Designing a minibinder against the ATP synthase epsilon chain

The target was the epsilon chain of ATP synthase from Thermotogaceae, a small subunit of the enzyme's central stalk. The site was a face of its beta strands, together with the neighbouring loops and a helical stretch.

Target sequence: MIEVEILSPTSVCWKGKTSFVLVRTVVGAMGILPRRAPIVAQLAVDYVRCVTENGEKVFATYGGYMSCDGESKITIVASVVVPAEELDPHVFKDARERAEKLMEFEKKLYKNAKVEVDVKKGK

Starting binder, 91 residues: QSVLAEIKEKLSPENRQIFMEGLVVARILKDQGKPDDEILDYVKKFVKKKKKKQNGKKLDETFLKDLKIFEKLVKRFLKNGEDLPDFSLNQ

This is the structural model for those sequences.
């Protein structure tokens, strides 16, 4: 499991345990599985999707960075964080569908090797 | 001057975060190819709903004045195809 913390200037927006985190960085989509090597990435204006035991948590973020510490902990800090529960379902439907496709692709790579997923620009 | 900067500068401090959230939602809907009129209508409802949840069911005069300014800013943002600026967090 990955421990995730999502922060804004005004609050701790969410903390939780996840099995998978999908983000879109300025250079492409990135899926994070447990035991990923350390990385820091600048996030694009897009959704962060966290897969939990109780379902999925989705956040729209702006002005953010993700830090993965190599000990299965992710910290996301962003100037603006909007939980998907505050949006109509059709607003985040396309991001959810893209995240599901990327999850399926990364599962195939994970079964074959410890290969990180790079999603090409343009998705 | 960017629309985000104008929100920070021209809107009441108590409402600033809600309208910044609305602008981010507008930007994402624009990326999805939604029509500008649809985006504007949606983000106006979004910020109203969020303010009502924060303060109960009524919208005060300060918020309504900020909303009129926000509407003008979002219309310009969408018409010009403006992006959100890069910046460091927690200045």
């Amino acid at each position: 499991m990955i421990e995730v913390e999502i922060l804004s200037p005004t609050s701790v927006c969410w903390k939780g345990k996840t099995s998978f985190v999908l983000v879109r960085t300025v250079v492409g989509a990135m899926g994070i599985l447990p035991r990923r090597a350390p990385i820091v990435a600048q996030l694009a204006v897009d959704y962060v999707r966290c897969v939990t035991e109780n379902g999925e948590k989705v956040f729209a973020t702006y002005g953010g960075y993700m830090s993965c510490d190599g000990e299965s902990k992710i910290t996301i800090v962003a100037s603006v964080v909007v939980p998907a529960e505050e949006l109509d379902p059709h607003v985040f439907k396309d991001a959810r569908e893209r995240a599901e496709k990327l999850m399926e692709f990364e599962k195939k790579l994970y079964k074959n090797a410890k290969v990180e997923v790079d999603v090409k620009k343009g998705k | 001057q960017s629309v985000l900067a104008e929100i920070k500068e021209k809107l009441s401090p108590e409402n600033r975060q809600i309208f910044m959230e609305g602008l981010v939602v507008a930007r994402i809907l624009k990326d999805q190819g939604k029509p500008d009129d649809e985006i504007l209508d949606y983000v106006k409802k979004f910020v109203k709903k969020k303010k009502k949840k924060q303060n109960g069911k009524k919208l005060d005069e300060t918020f309504l004045k900020d909303l009129k300014i926000f509407e003008k800013l979002v219309k310009r943002f969408l018409k010009n195809g403006e992006d959100l600026p890069d910046f460091s967090l927690n200045q």

All the structures and outcomes described here were computed, and none came from a binding experiment. The starting binder could not be placed on the target with confidence. It served as the first working design, and each new design was made from, and compared with, the working design of the moment.

Carrying Y42K, in its third helix, the binder was predicted to bind less well than the working design. The edit traded an aromatic ring for a flexible, positively charged chain. Neither version had a reliable pose, so no contact could explain the difference, and the tyrosine stayed.

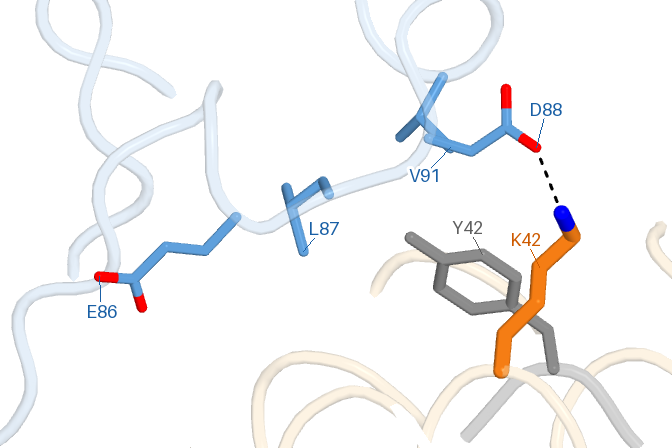
Y42K in the binder beside target E86, L87, D88 and V91, with the old side chain in gray, the new one in orange and the target's residues in blue. The close-ups each come from a single predicted structure, whose polar contacts are dashed; some don't hold up in repeat predictions, and the text doesn't count them.

Given V24L, in the second helix, the design was expected to surpass the working design. With valine there had been no dependable pose, whereas the leucine settled against the target's A60, T61, Y62 and V80. Leucine reaches one carbon further and suits a helix better, and either property may have helped it seat on this largely nonpolar patch of strand. This became the working design.

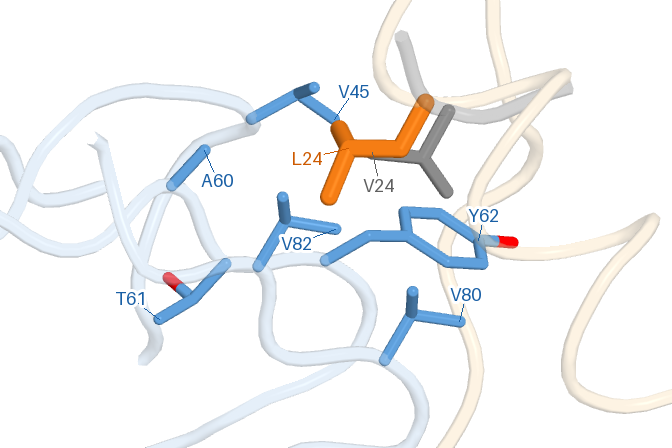
V24L in the binder with target A60, T61, Y62 and V80.

In the presence of Q32E, further along the same helix, predicted binding was enhanced. The glutamine had only grazed the target's Y47 and V91, while the glutamate lay against A95. Around it, the binder's I28 left target Y47, its L29 left target V91, and both joined its Y42 in packing on target F92. No salt bridge appeared, so the gain may have owed more to this regrouping around an aromatic ring than to charge pairing. The edit was carried forward.

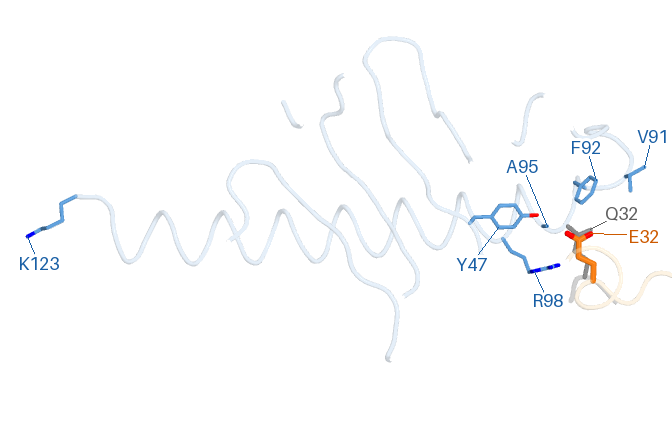
Q32E in the binder with target Y47, V91, F92, A95 and R98.

K50F and S88R together seemed, in the model, to diminish affinity greatly, and the pose became uncertain. In the third helix, the binder's K50 had packed against the target's E86 and formed a salt bridge with it, which phenylalanine cannot do. The binder's S88, in a loop, had made no consistent contact. The lost charge pair was the likelier cause, though the edits were not separated. Neither was kept.

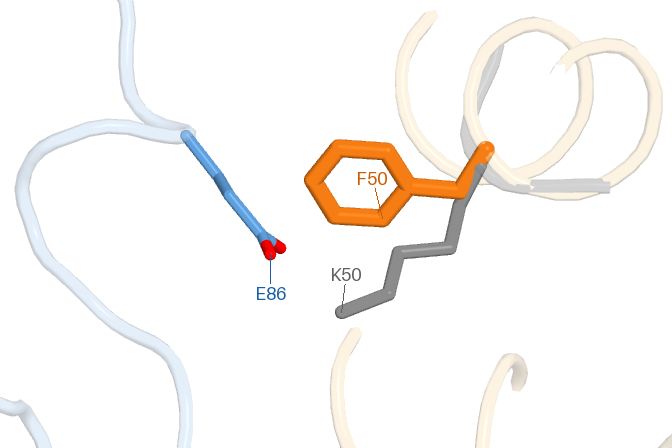
K50F near target E86, with the variant laid onto the earlier design's pose.

With Q17M, in the second helix, predicted binding went sharply down. The glutamine had rested on the target's T10 and hydrogen-bonded to the backbone of its S79. Methionine, with no amide to offer, only brushed S79, and the binder shifted on the target. In this setting the polar contact probably helped hold the helix in place, and the glutamine was retained.

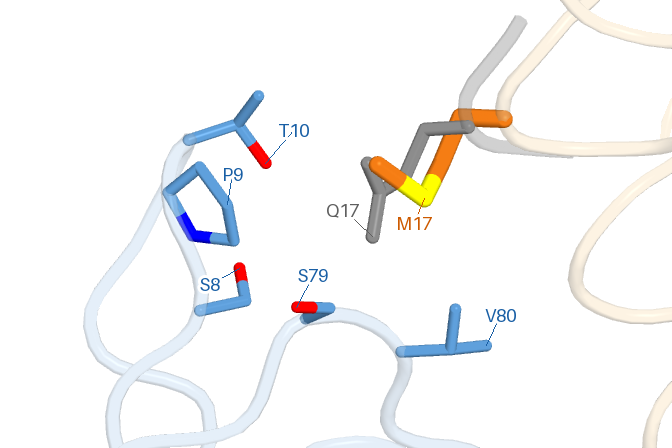
Q17M in the binder with target P9, T10, S79 and V80.

The pair L24S and F46Y seemed to hurt modelled binding badly, leaving no trustworthy pose. Serine was too small and polar to reproduce the leucine's packing on target A60, T61, Y62 and V80. In the third helix, the binder's F46 had lain against target V82, E86 and L87, where tyrosine would have to accommodate an extra hydroxyl. Either edit could have been responsible, and both were dropped.

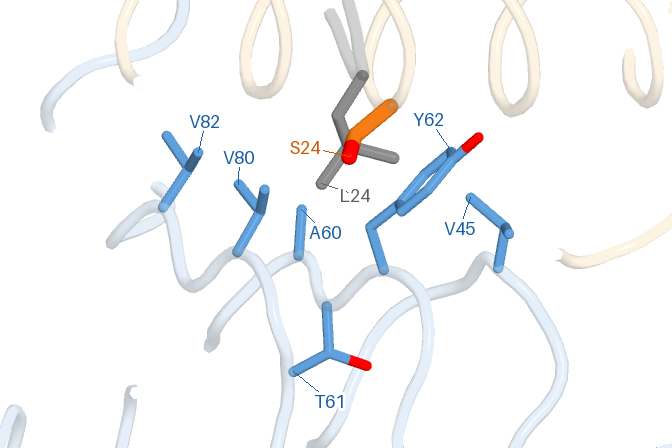
L24S in the binder with target A60, T61, Y62 and V80.

Carrying E21Q, in the second helix, the binder was about unchanged in predicted binding. The glutamate had packed on the target's V80 and V82, with its charge close to the like charge of target E86. Glutamine preserved the packing, removed that charge and added a hydrogen bond to the backbone of target V81. The contacts looked better, but they brought no clear gain, and the working design stood.

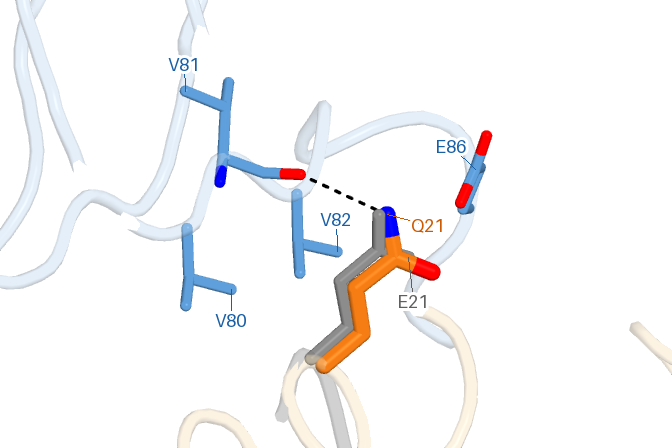
E21Q in the binder with target V80, V81, V82 and E86.

Given Q17I, the design was expected to fall far short of the working design, and it could not be confidently placed. Like methionine, isoleucine could not make the glutamine's hydrogen bond to the backbone of target S79, and its branched shape may also have sat poorly against target T10. It was set aside.

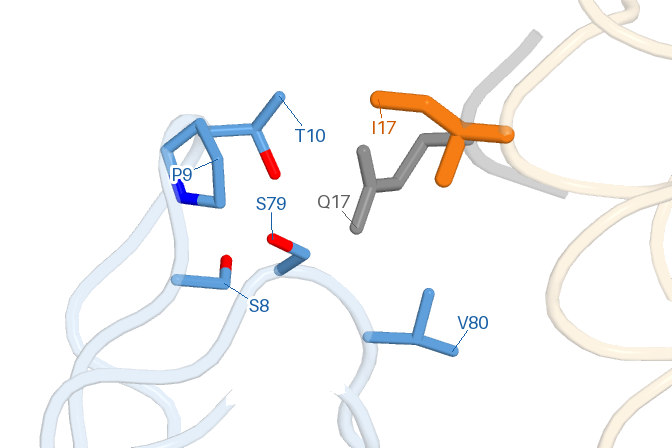
Q17I in the binder with target P9, T10, S79 and V80.

In the presence of F87I, in the loop near the binder's C-terminus, computed binding appeared essentially unaffected. The phenylalanine had packed on the target's Y65, while isoleucine made only glancing contact with target Y62, G63 and S79. That ring-to-ring contact apparently contributed little. With nothing gained, the phenylalanine remained.

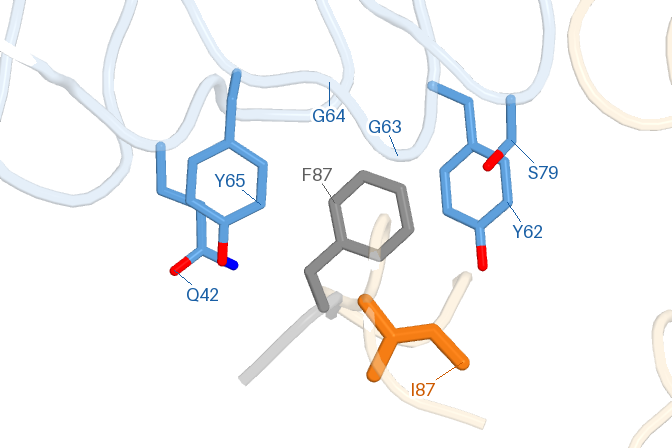
F87I in the binder with target Y62, G63, Y65 and S79.

L24M seemed to diminish predicted affinity severely, and the pose was no longer secure. Methionine is hydrophobic and about as large as leucine, but it is unbranched and more flexible. Since the shorter valine had also done worse, the patch formed by target A60, T61, Y62 and V80 seemed to favour leucine's particular shape and reach. Leucine stayed.

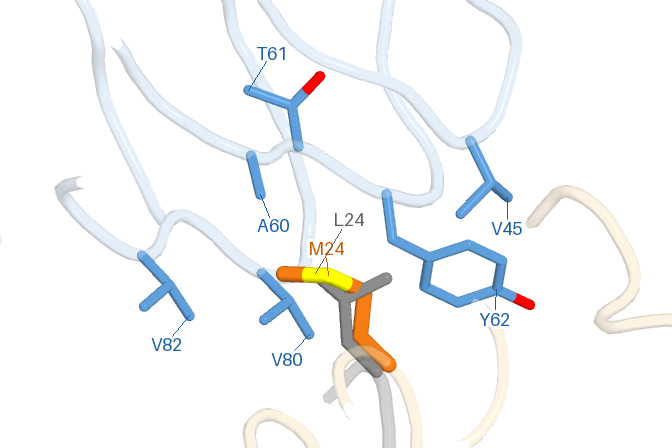
L24M in the binder with target A60, T61, Y62 and V80.

With E21D, modelled binding went down. The shorter aspartate still packed on the target's V82 but no longer on V80. The binder's V25 also lost target L87, and new contacts from its L29 to target V91 and from its F87 to target Y62 and S79 did not compensate. Set beside the neutral glutamine result, this suggested that reach mattered more than charge at this position. The edit was not kept.

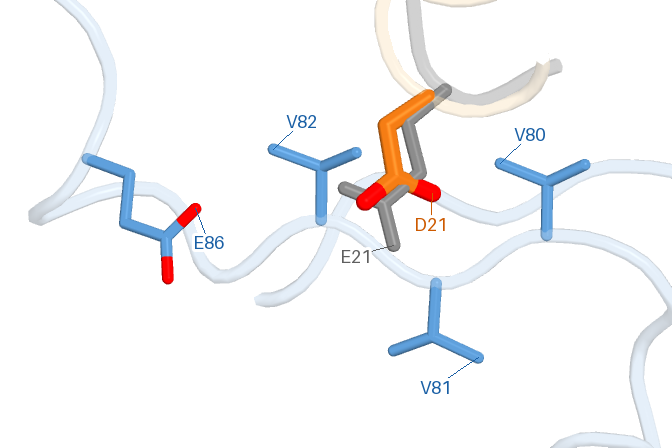
E21D in the binder with target V80, V81, V82 and E86.

The combination of E21D, L24M, L84R and P85S seemed to hurt predicted binding heavily, and no convincing pose emerged. The first two had each done harm alone. In the C-terminal loop, the binder's L84 had packed on target V45 and Y62, an awkward place for a charged arginine, and its P85 had made a backbone hydrogen bond to target Y62. L24M might have accounted for the whole loss, so little could be concluded about the loop edits. None went forward.

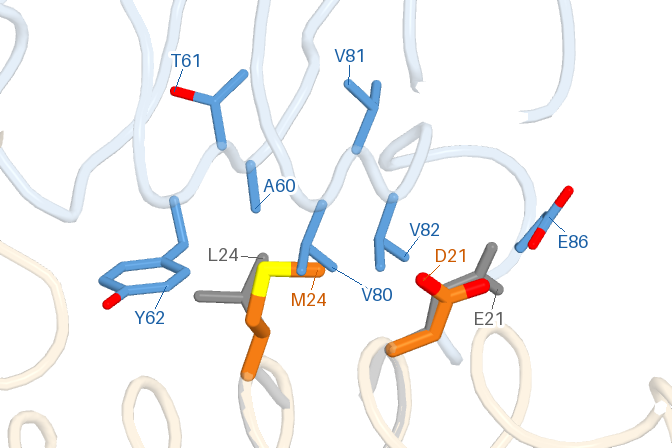
L24M and E21D near target A60, T61, Y62, V80 and V82, with the variant laid onto the earlier design's pose.

Carrying E21W and F46K, the binder was greatly impaired in predicted binding and had no settled pose. Tryptophan put a bulky ring system where glutamate had lain on target V80 and V82. Lysine might have paired with target E86, but it gave up the phenylalanine's broad nonpolar face against target V82 and L87. Crowding and lost packing were both plausible, and the pair was discarded.

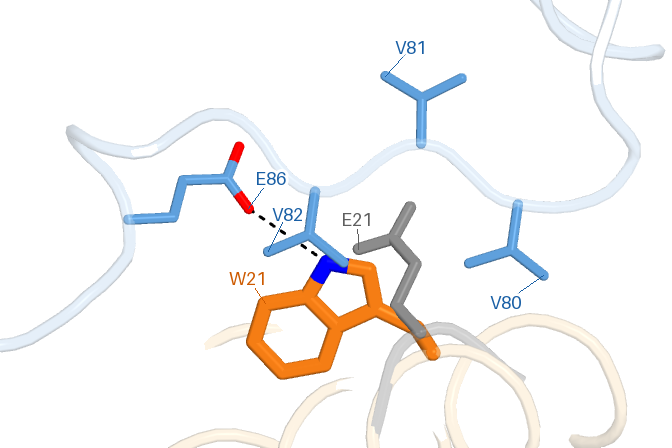
E21W in the binder with target V80, V81, V82 and E86.

Given E32F, the design was expected to bind far more weakly than the working design. Where glutamate had packed on target A95, the ring lay against D94, A95 and R98. The binder's D31 gained a salt bridge to target R98 and its L29 picked up target V91, while its R27 lost target V45. The contacts did not explain so large a fall, although a nonpolar ring may have been ill suited to these charged neighbours. Glutamate was retained.

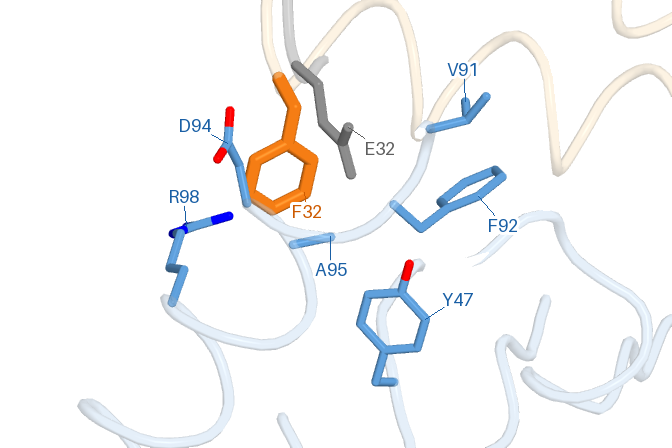
E32F in the binder with target F92, D94, A95 and R98.

In the presence of F46M, computed binding appeared much diminished. Phenylalanine had covered the target's V82, E86 and L87, but methionine scarcely reached V82, and a new contact between the binder's F87 and target Y62 did not make up for it. This edit isolated position 46 and suggested that a flexible hydrophobic chain could not stand in for the flat ring. The working design was unchanged.

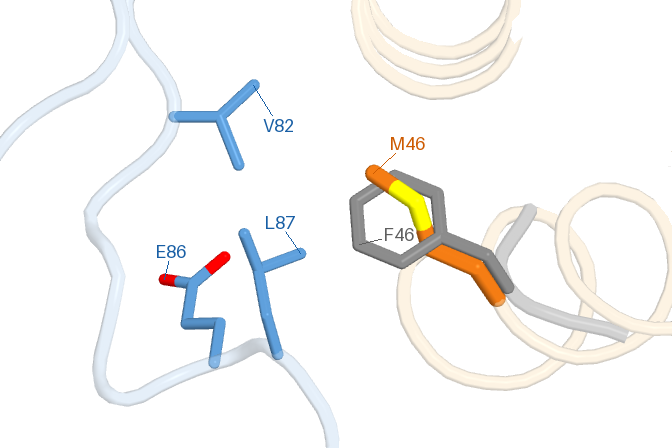
F46M in the binder with target V82, E86 and L87.

E32Q with Y42F seemed to reduce modelled affinity steeply, and the pose moved. The binder's Y42 had packed on target D88, V91 and F92 and hydrogen-bonded to the backbone of D88. Phenylalanine, lacking the hydroxyl, packed on target L87 instead, while the restored glutamine left target A95 and hydrogen-bonded to Y47. The binder's I28 moved to target Y47 and L87, both it and L29 lost target F92, and the binder's F46 lost target L87. The cluster around F92 had come apart, but since E32Q undid an earlier gain, the missing hydroxyl could not be singled out. Both edits were dropped.

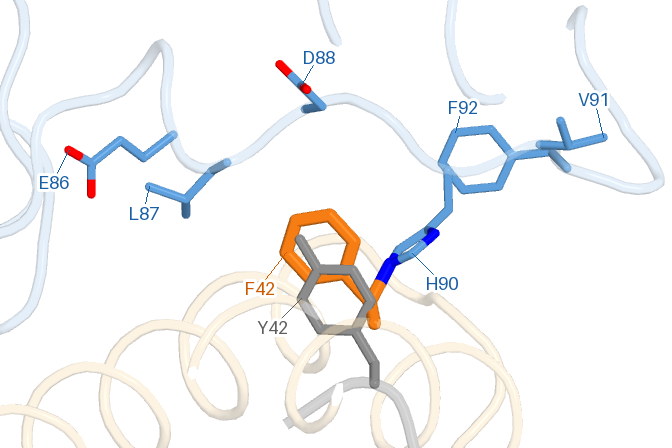
Y42F in the binder with target L87, D88, V91 and F92.

With L29Y, in the second helix, predicted binding stayed about where it was. Leucine had packed on the target's F92, whereas tyrosine packed on V91 and hydrogen-bonded to the backbone of D88. The binder's I28 exchanged target F92 for Y47 and A60, its E32 lost target A95, and its Y42 lost target V91. Gains and losses apparently balanced, and leucine was kept.

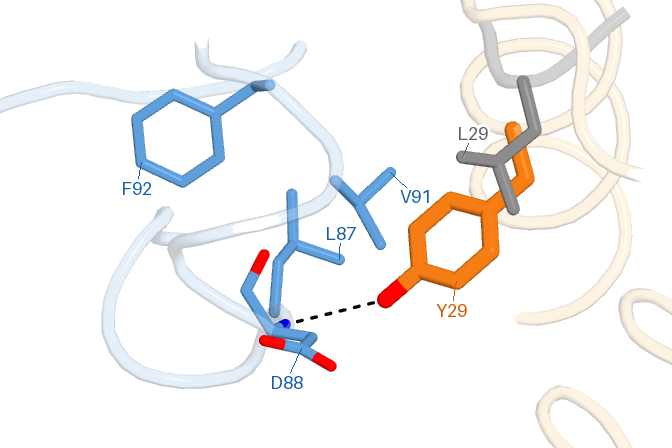
L29Y in the binder with target D88, V91 and F92.

Taken together, Q17M, E21Q, I28L and P85G seemed to help predicted binding. The binder's M17 gave up the hydrogen bond to target S79 and lightly touched P9, T10 and S79. Its Q21 kept the packing on target V80 and V82, shed the charge near E86 and again bonded to the backbone of V81. In the same helix, L28 packed on target Y47 where isoleucine had used F92, and in the loop G85 preserved the backbone hydrogen bond to target Y62. Elsewhere, the binder's F87 gained target S79 and its F46 lost target L87.

Alone, Q17M had been very damaging and E21Q neutral, so context clearly mattered. The new bond from Q21 may have replaced the one lost a helical turn away, but no single edit could be credited. All four entered the working design.

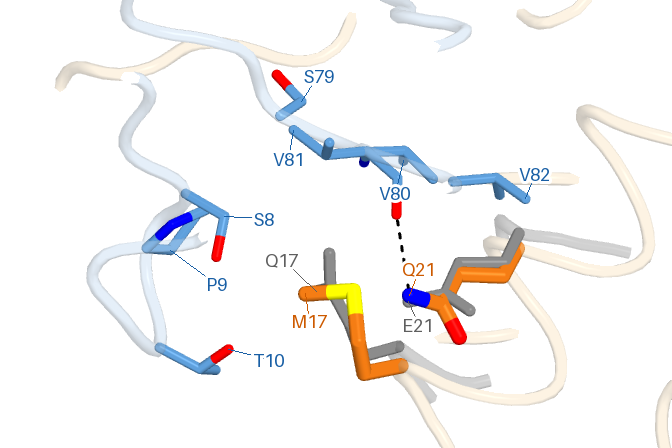
E21Q and Q17M in the binder with target P9, T10, S79, V80, V81 and V82.

Carrying L4M and L23M, the binder was improved in predicted binding. Position 4, in the first helix, packed on the target's Y62 both before and after, and position 23, in the second, had no lasting target contact in either form. The differences lay elsewhere: the binder's E32 gained packing on target F92 and a hydrogen bond to the backbone of A95, its K34 reached target V91, and its F46 lost target E86. The methionines may have adjusted how the helices sat together, though the contacts did not show how. Both were kept.

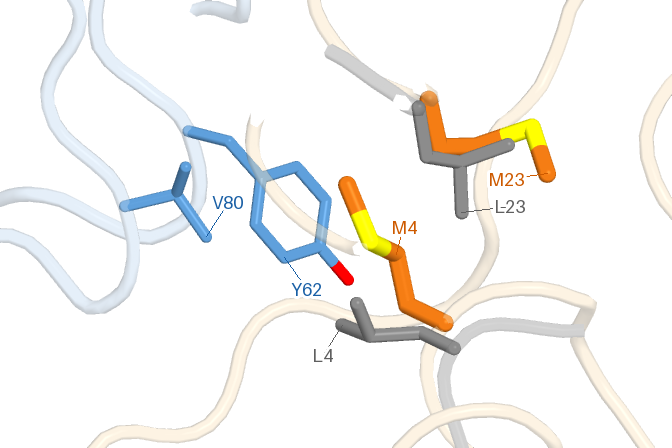
L4M and L23M in the binder with target Y62 and V80.

That design was the best of the run. It combined L4M, Q17M, E21Q, L23M, V24L, I28L, Q32E and P85G, had a confidently modelled interface, and was predicted to bind far better than the start.

Final binder: QSVMAEIKEKLSPENRMIFMQGMLVARLLKDEGKPDDEILDYVKKFVKKKKKKQNGKKLDETFLKDLKIFEKLVKRFLKNGEDLGDFSLNQ

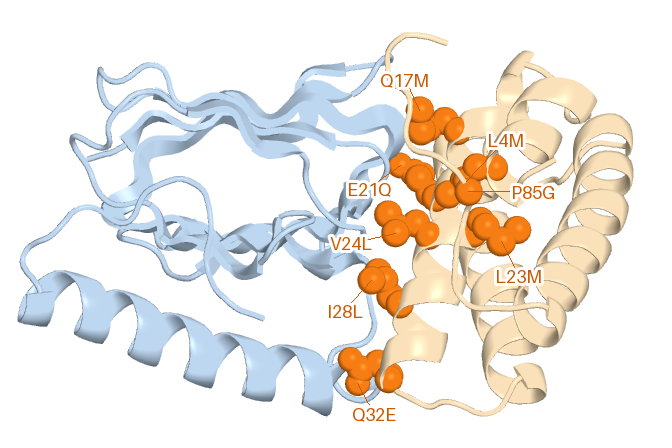
The whole final complex, with the target in pale blue, the binder in pale orange and the side chains that differ from the start as orange spheres.

The predictions favoured a binder that laid its second helix across the target's strands, with leucine at position 24 on target A60, T61, Y62 and V80. Around it, the binder's M17, M20 and V25 extended the nonpolar cover over target P9, V80, V82 and L87, and its L28 met target Y47. Position 21 did best with a side chain of glutamate or glutamine length, the amide adding a bond to the target's backbone. At the target's helical stretch, the favoured arrangement had the binder's L29, E32 and Y42 gathered on F92, with Y42 bonded to the backbone of D88 and the binder's K50 paired with E86. The binder's M4 and C-terminal loop closed around target Y62.

The same predictions argued against valine or methionine at binder position 24, aspartate at 21, phenylalanine at 32, and making 17 nonpolar without accompanying edits. They also favoured keeping phenylalanine at 46, where every design that replaced it lost ground, although it was no longer a steady contact in the final model. Positions 29 and 87 were more forgiving. Overall, the target appeared to want closely fitted nonpolar side chains and a few hydrogen bonds to its backbone, and extra contacts alone did not guarantee better predicted binding.